The surface this binder covers on TniQ, a protein from Oxalobacteraceae, is mostly helical, with exposed hydrophobic side chains set among arginines and lysines. The binder is a 63-residue miniprotein that lays two helices and an acidic connecting loop across it.

Target sequence: MDIHCLPIARSDETLYSVVARIRLANAARNDIDACQSLFGHSRNTRVSDFPVNLKRFCDVTQDCFGDPARVLANMTLSGFFERLGSRPWNSGSAPAPIITAGYGLSTLSNGSAGRWRMCLRCVESDLRCHATAFWRRAHHLPTAFVCPIHATPLASCILAPLERHKRFLLPEQTEADTLKAHVDWAAHHHALNRLTALGMDVLEDTRQSIDADTLHATLLNALGDHGLLTATGKLRRIPFSSEFVHRYQFLSGHPDFTPALSPQGIAILQRSFIHPAPARSAIHNLLLVDWLFGSWQAFHQHCLWQATMDCAPSQQARHAPEVTPQTHRRRCLEFLDSDGKASRSRFARAVPTSFRWLLRFDQNWFDATLPIRSKDKQPGLF

Starting binder: SEYEEFEKKMQELQQELNKKFQELQQKYGDDDEDDDDFFDALYDLVKDFEKNAEKLFEKYLDS

The two are predicted to dock like this:
Amino acid sequence: MDIHCLPIARSDETLYSVVARIRLANAARNDIDACQSLFGHSRNTRVSDFPVNLKRFCDVTQDCFGDPARVLANMTLSGFFERLGSRPWNSGSAPAPIITAGYGLSTLSNGSAGRWRMCLRCVESDLRCHATAFWRRAHHLPTAFVCPIHATPLASCILAPLERHKRFLLPEQTEADTLKAHVDWAAHHHALNRLTALGMDVLEDTRQSIDADTLHATLLNALGDHGLLTATGKLRRIPFSSEFVHRYQFLSGHPDFTPALSPQGIAILQRSFIHPAPARSAIHNLLLVDWLFGSWQAFHQHCLWQATMDCAPSQQARHAPEVTPQTHRRRCLEFLDSDGKASRSRFARAVPTSFRWLLRFDQNWFDATLPIRSKDKQPGLF
Amino acid sequence: SEYEEFEKKMQELQQELNKKFQELQQKYGDDDEDDDDFFDALYDLVKDFEKNAEKLFEKYLDS
């Protein structure tokens, strides 16, 4: 595709939407040609909130949309997910978008669960005032239910997840479900507005990001204050799931929320409180903040208070009697003393909980104490 | 269409996940406290599902 015209990015327009308009403005033969020209790859799924080869896009477009950092900040939800501790951006390989959206069980859930959203009034207004409509970031927040411009319920695009990831489509080229197809708006209007506002507050937060350990500790302390932890700091699973389901079951008919509210999704959410650096979906994090704090502002203030303390005394007390970092180190050392042929493979089979914890959260000590040996995985004879 | 075939296969993976999860819950019971062994088994189950879903997605995305 030869690039002769670059459209001006619109307020809150997604990177995907800008690419779709670039394709349309330059009459690209197909979406693969457009993607190859702009990004040097043929994978439209790589043009999302975690774009691959964004530097090339900025170079090819002569920084008309800003440098890579500005594009990420203004045209994607990557900063939103980072603020929630839901995706480490320094990872070399992002999972396929369909995996993160398809079941809501990973830290990489981007909240749309495979469906794009639009406001029908925005589409009409965009077409009246401009040549095309466009996709907005605010409409794609995990808890986006209401258009921030028109105060009307959002519609969900019915396009199949795989088809969406293979094409560059604008809102007027798609079909959408009715606004009331999935949730009883009359019964839950206040909750839907509150959850939408929560997502917008995270999106618009320009303050310094708080690290994932502080976010986790703040949530864990709030669970303790709600009586959902035992005296030894273990999660009370049945009371936790009973309250969570009671609060959010009205969302269970919504395709983007069904996986996160399923028995499997709730079990994965519960698991996220066993480890100090949890892998939680953005949907789960937003529902926890809504439940335990009521607002992003309140949660952020508690995070700031948590960060000013060397170590939260209640956090340490809840873990110290039974399971601490030193407990996992001790189990590793006891294994080394009891097994003359100690290896990571044998430790992983013998003490899987401590193996996984040390590998994830204490890797430097673990690597020094029980190093990986390539010779322990020698090929067959000769 | 290939979109419909992909969604059918993804639904089959989800049904298998649901079945294995129910078997795991029955094995470990309805304890209201956390259980490291249950959650470790659940983690492995979800990772297997993620691997299979990723393979399926790559097959149809590349075709």

Every structure and binding outcome here is computed, and none is measured. Each design is compared with the parent sequence, the best one so far.

What is the net effect of F to Q at position 39 together with F to Y at position 49? A large predicted loss in binding. The parent's F39 packs against target R237, Q270, R271 and I274, and F49 against target Y103. Both substitutions add polarity at packing sites, but the variant has no reliable pose, and their effects cannot be separated.

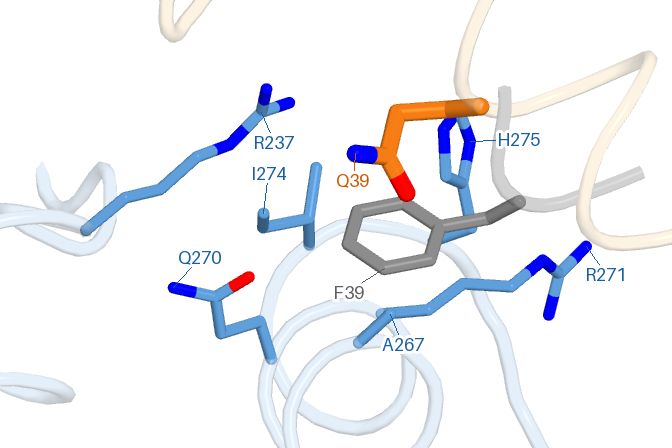
F to Q at position 39 near target R237, Q270, R271 and I274, with the old side chain gray, the new one orange and target residues blue. These views use one predicted model apiece and draw its polar contacts as dashes; the description keeps to bonds found in a majority of the models.

Should Y to E at position 3 be a priority? Yes, predicted binding rises. Y3 packs on target L162 and E163, whereas E3 packs on A160 and L162 and hydrogen-bonds to the backbone of L162 and E163. A carboxylate suits exposed backbone amides, which may explain the gain. The pose shifts, and the binder's F6 reaches target P161. This design becomes the parent sequence.

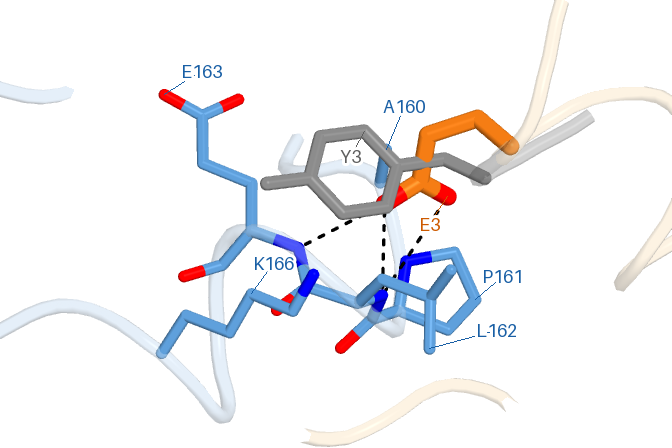
Y to E at position 3 beside target A160, P161, L162 and E163.

Do V to S at position 46 and F to I at position 57 leave binding unchanged? No, predicted binding goes down. In a different pose, S46 gives up valine's packing on target I268 and only grazes W89 and T100, while I57 keeps the contact with target H165. Lost hydrophobic packing is a plausible cause, though neither substitution is tested alone.

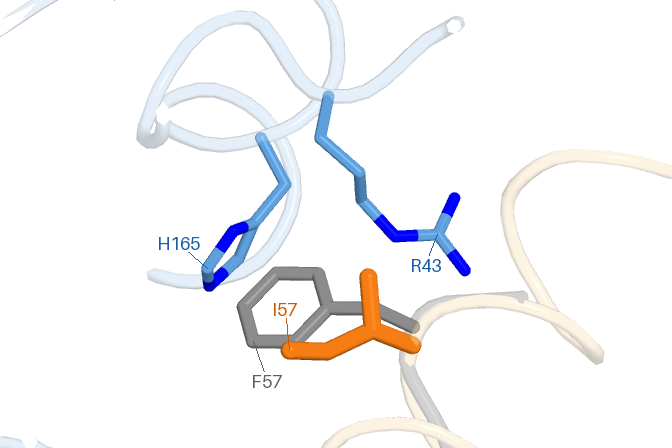
F to I at position 57 near target R43 and H165, with the old binder overlaid on the new pose.

How do F to Y at position 21 and Y to F at position 43 alter the interaction? It is greatly diminished in the prediction. Y21 keeps the contacts with target P263, Q264 and A267, but F43 loses tyrosine's hold on target R271. The pose shifts, and the binder's E2 leaves target L162. Either the added hydroxyl or the missing one could be responsible.

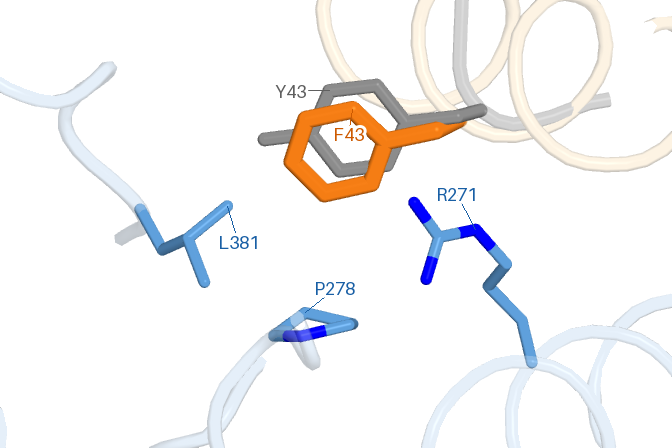
Y to F at position 43 near target R271, P278 and L381.

What is the net effect of E to Y at position 50? A loss in predicted binding. E50 has no stable partner, while Y50 packs on target L108 in a shifted pose. The new contact does not explain the loss, though accommodating the ring may disturb the fit elsewhere.

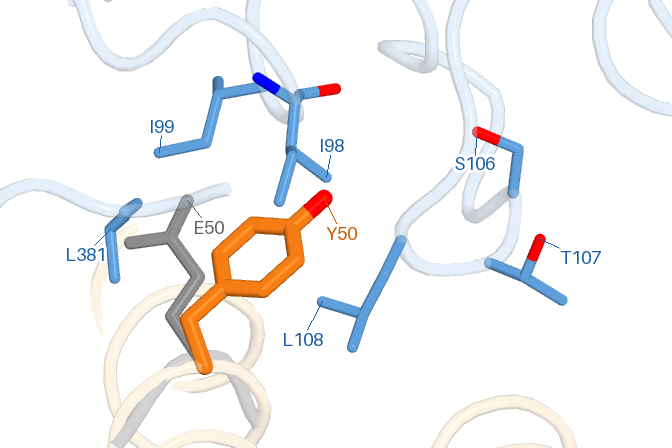
E to Y at position 50 near target I99, S106 and L108, with the old binder overlaid on the new pose.

Is D to S at position 36 worth prioritizing? Yes, modelled binding rises. D36, near the start of the second helix, only brushes target I274, and S36 makes no lasting contact. The binder's Y43 gains packing on target P278, so the benefit may be indirect, perhaps from easing repulsion within a run of acidic residues. The substitution joins the parent sequence.

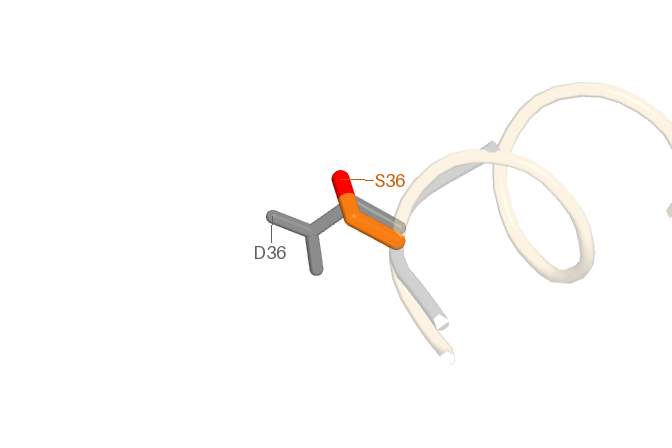
D to S at position 36, with the old binder overlaid on the new pose and no target residue close enough to draw.

Does E to P at position 58 leave binding unchanged? No, predicted binding drops sharply. E58 lightly touches target R43 and R46, and P58 holds neither. The pose shifts, and the binder's D62 loses its salt bridge to target R43. Proline lacks the amide hydrogen a helix needs, so it probably distorts this end of the binder.

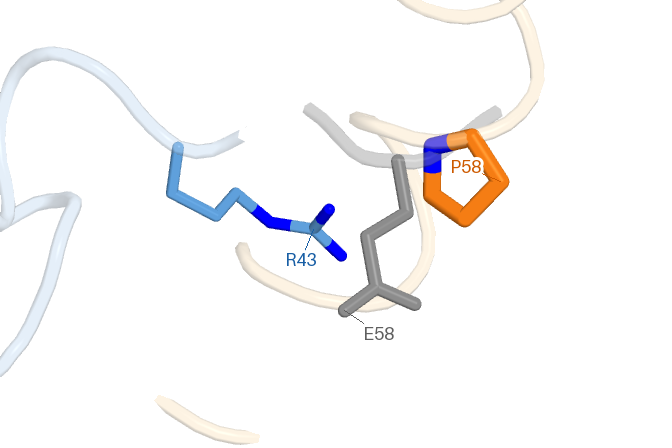
E to P at position 58 near target R43, with the old binder overlaid on the new pose.

How does E to L at position 2 alter the interaction? It leaves the predicted interaction about the same. A salt bridge to target K166 gives way to a glancing contact with L162, while the binder's E3 picks up a hydrogen bond to the backbone of target E163. The bridge seems dispensable, and the parent sequence stays.

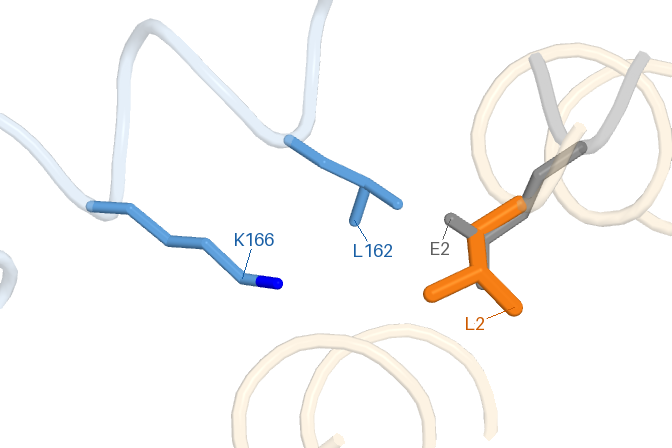
E to L at position 2 beside target L162 and K166.

What is the net effect of F to I at position 38? A large predicted loss. F38 packs on target R237, and with I38 the complex has no dependable pose. A flat ring can lie along an arginine in a way that branched isoleucine cannot, so hydrophobicity alone appears insufficient.

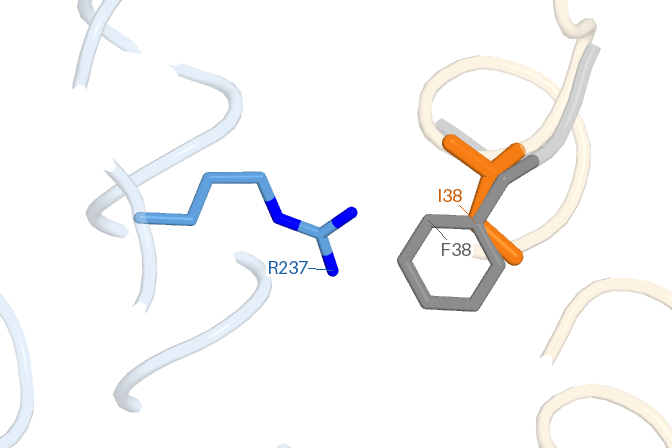
F to I at position 38 near target R237, with the variant overlaid on the earlier pose.

Should D to E at position 48 be a priority? There is no particular reason, as predicted binding hardly moves. Neither side chain steadily contacts the target, and the charge is conserved. The parent sequence keeps D48.

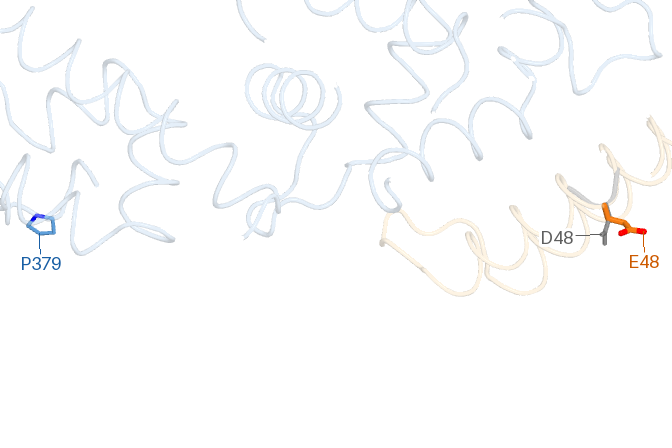
D to E at position 48 near target P379.

Does Y to N at position 43 leave binding unchanged? No, computed binding falls steeply. Y43 packs on target R271 and P278, while N43 reaches only R271. The pose shifts, and a hydrogen bond gained between the binder's E3 and the backbone of target E163 does not compensate. Asparagine probably offers too little packing surface.

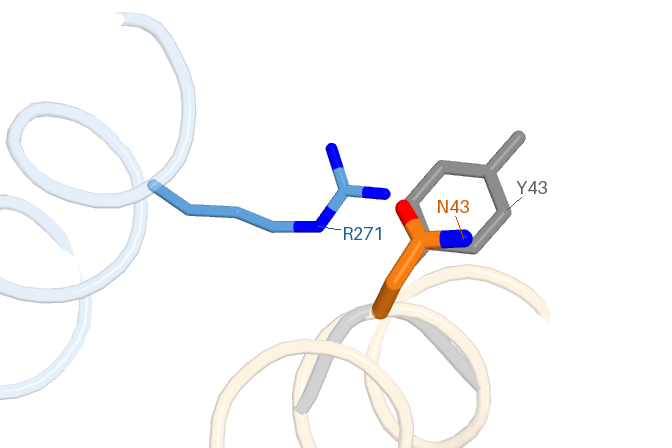
Y to N at position 43 beside target R271, with the old binder overlaid on the new pose.

How do E to Y at position 7 and D to V at position 48 alter the interaction? The predicted interaction is much weaker. Y7 loses glutamate's packing on target P161, and position 48 still has no steady partner. As the pose shifts, the binder's Y43 leaves target P278. The lost packing may matter, but neither substitution is isolated.

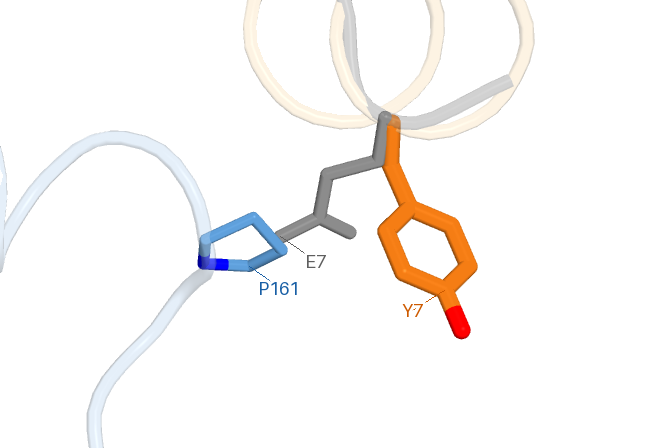
E to Y at position 7 near target P161, with the old binder overlaid on the new pose.

What is the net effect of F to Q at position 38? A loss in predicted binding. Q38 only skims target R237, where the ring packed. The binder's F39 loses its backbone hydrogen bond to target R271, and L42 leaves target I268, although D40 gains a salt bridge to R271 and Y43 reaches I268. As with isoleucine, the missing ring is the likely cause.

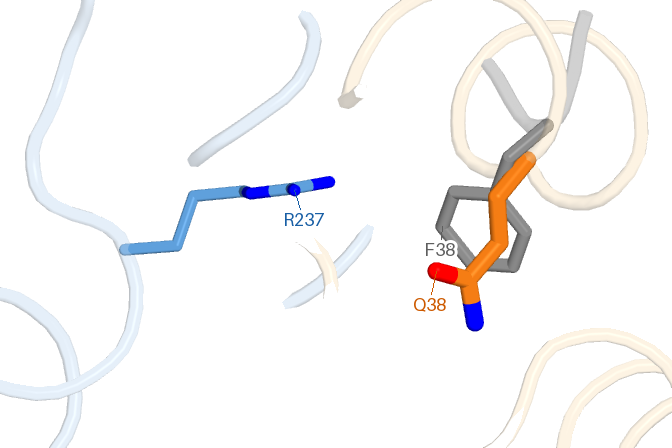
F to Q at position 38 beside target R237.

Should E to W at position 3 with D to Y at position 48 be a priority? No, predicted binding falls a long way. W3 packs on target A160, P161 and L162 but loses the hydrogen bond to L162's backbone, and Y48 finds no stable partner. The shifted binder gains contacts at target T100 and Y103, while its E7 leaves target P161 and its L61 leaves target K166. This fits a preference for glutamate at position 3, though Y48 may contribute.

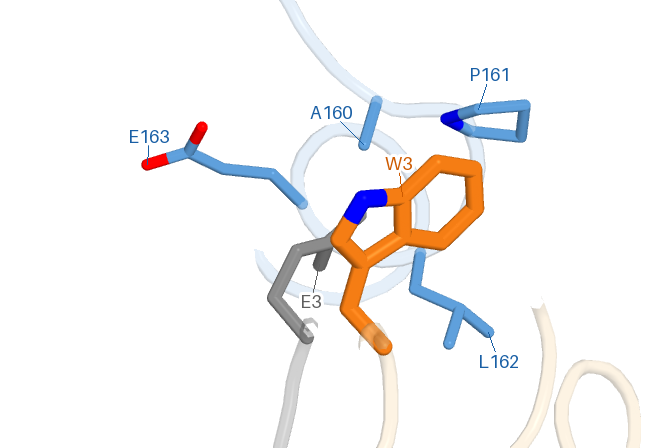
E to W at position 3 beside target A160, P161, L162 and E163.

Does D to E at position 35 leave binding unchanged? No, modelled binding goes down. D35, in the loop, has no steady contact, whereas E35 forms a salt bridge with target R237 and packs on I274 as the pose shifts. These favorable-looking contacts do not account for the loss.

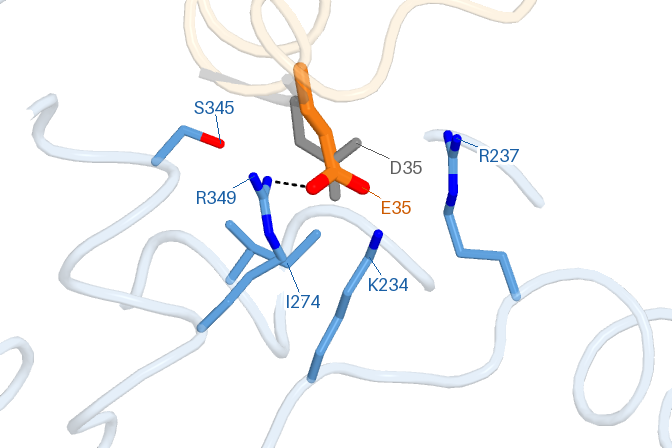
D to E at position 35 near target K234, R237 and I274, with the old binder overlaid on the new pose.

How do D to E at position 32 and A to T at position 53 alter the interaction? It is enhanced in the prediction. D32 grazes target R237 and I238, and E32 only R237. T53 lightly touches target I99, where alanine had no steady contact. The gain may come from the shifted pose: the binder's Q14 hydrogen-bonds to target Y103, L17 packs on that ring, and Y43 trades target P278 for L105. Neither substitution can take sole credit, and both are kept.

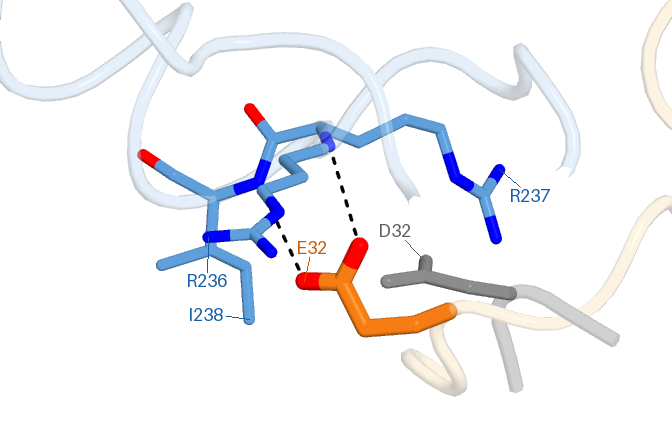
D to E at position 32 near target R236, R237 and I238.

This is the best design overall, carrying E3, E32, S36 and T53. It has a confidently modelled interface and is predicted to bind far better than the starting binder.

Final binder: SEEEEFEKKMQELQQELNKKFQELQQKYGDDEEDDSDFFDALYDLVKDFEKNTEKLFEKYLDS

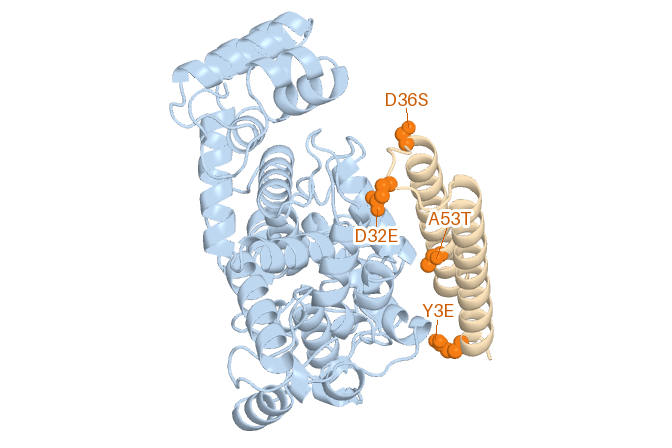
The final complex, with the target pale blue, the binder pale orange and side chains that differ from the start as orange spheres.

Against this target, the predictions favor aromatic residues early in the binder's second helix: phenylalanine at 38, and tyrosine at 43 against target R271. The binder's F21, F39, L42 and V46 cover the target stretch from P263 to I274, while Q14, L17 and F49 meet target Y103, though none of these is tested alone. At the binder's ends, the models favor glutamate at 3 for the target backbone around L162, and an intact helix presenting E58 and D62 to target R43. Serine is preferred to aspartate at 36, and E32 with T53 is favored as a pair.

The predictions argue against proline at 58, tyrosine at 50, glutamate at 35, and giving up the rings at 38 or 43. An added contact is not enough to recommend a substitution, since several designs gain one and still lose predicted binding as the pose shifts.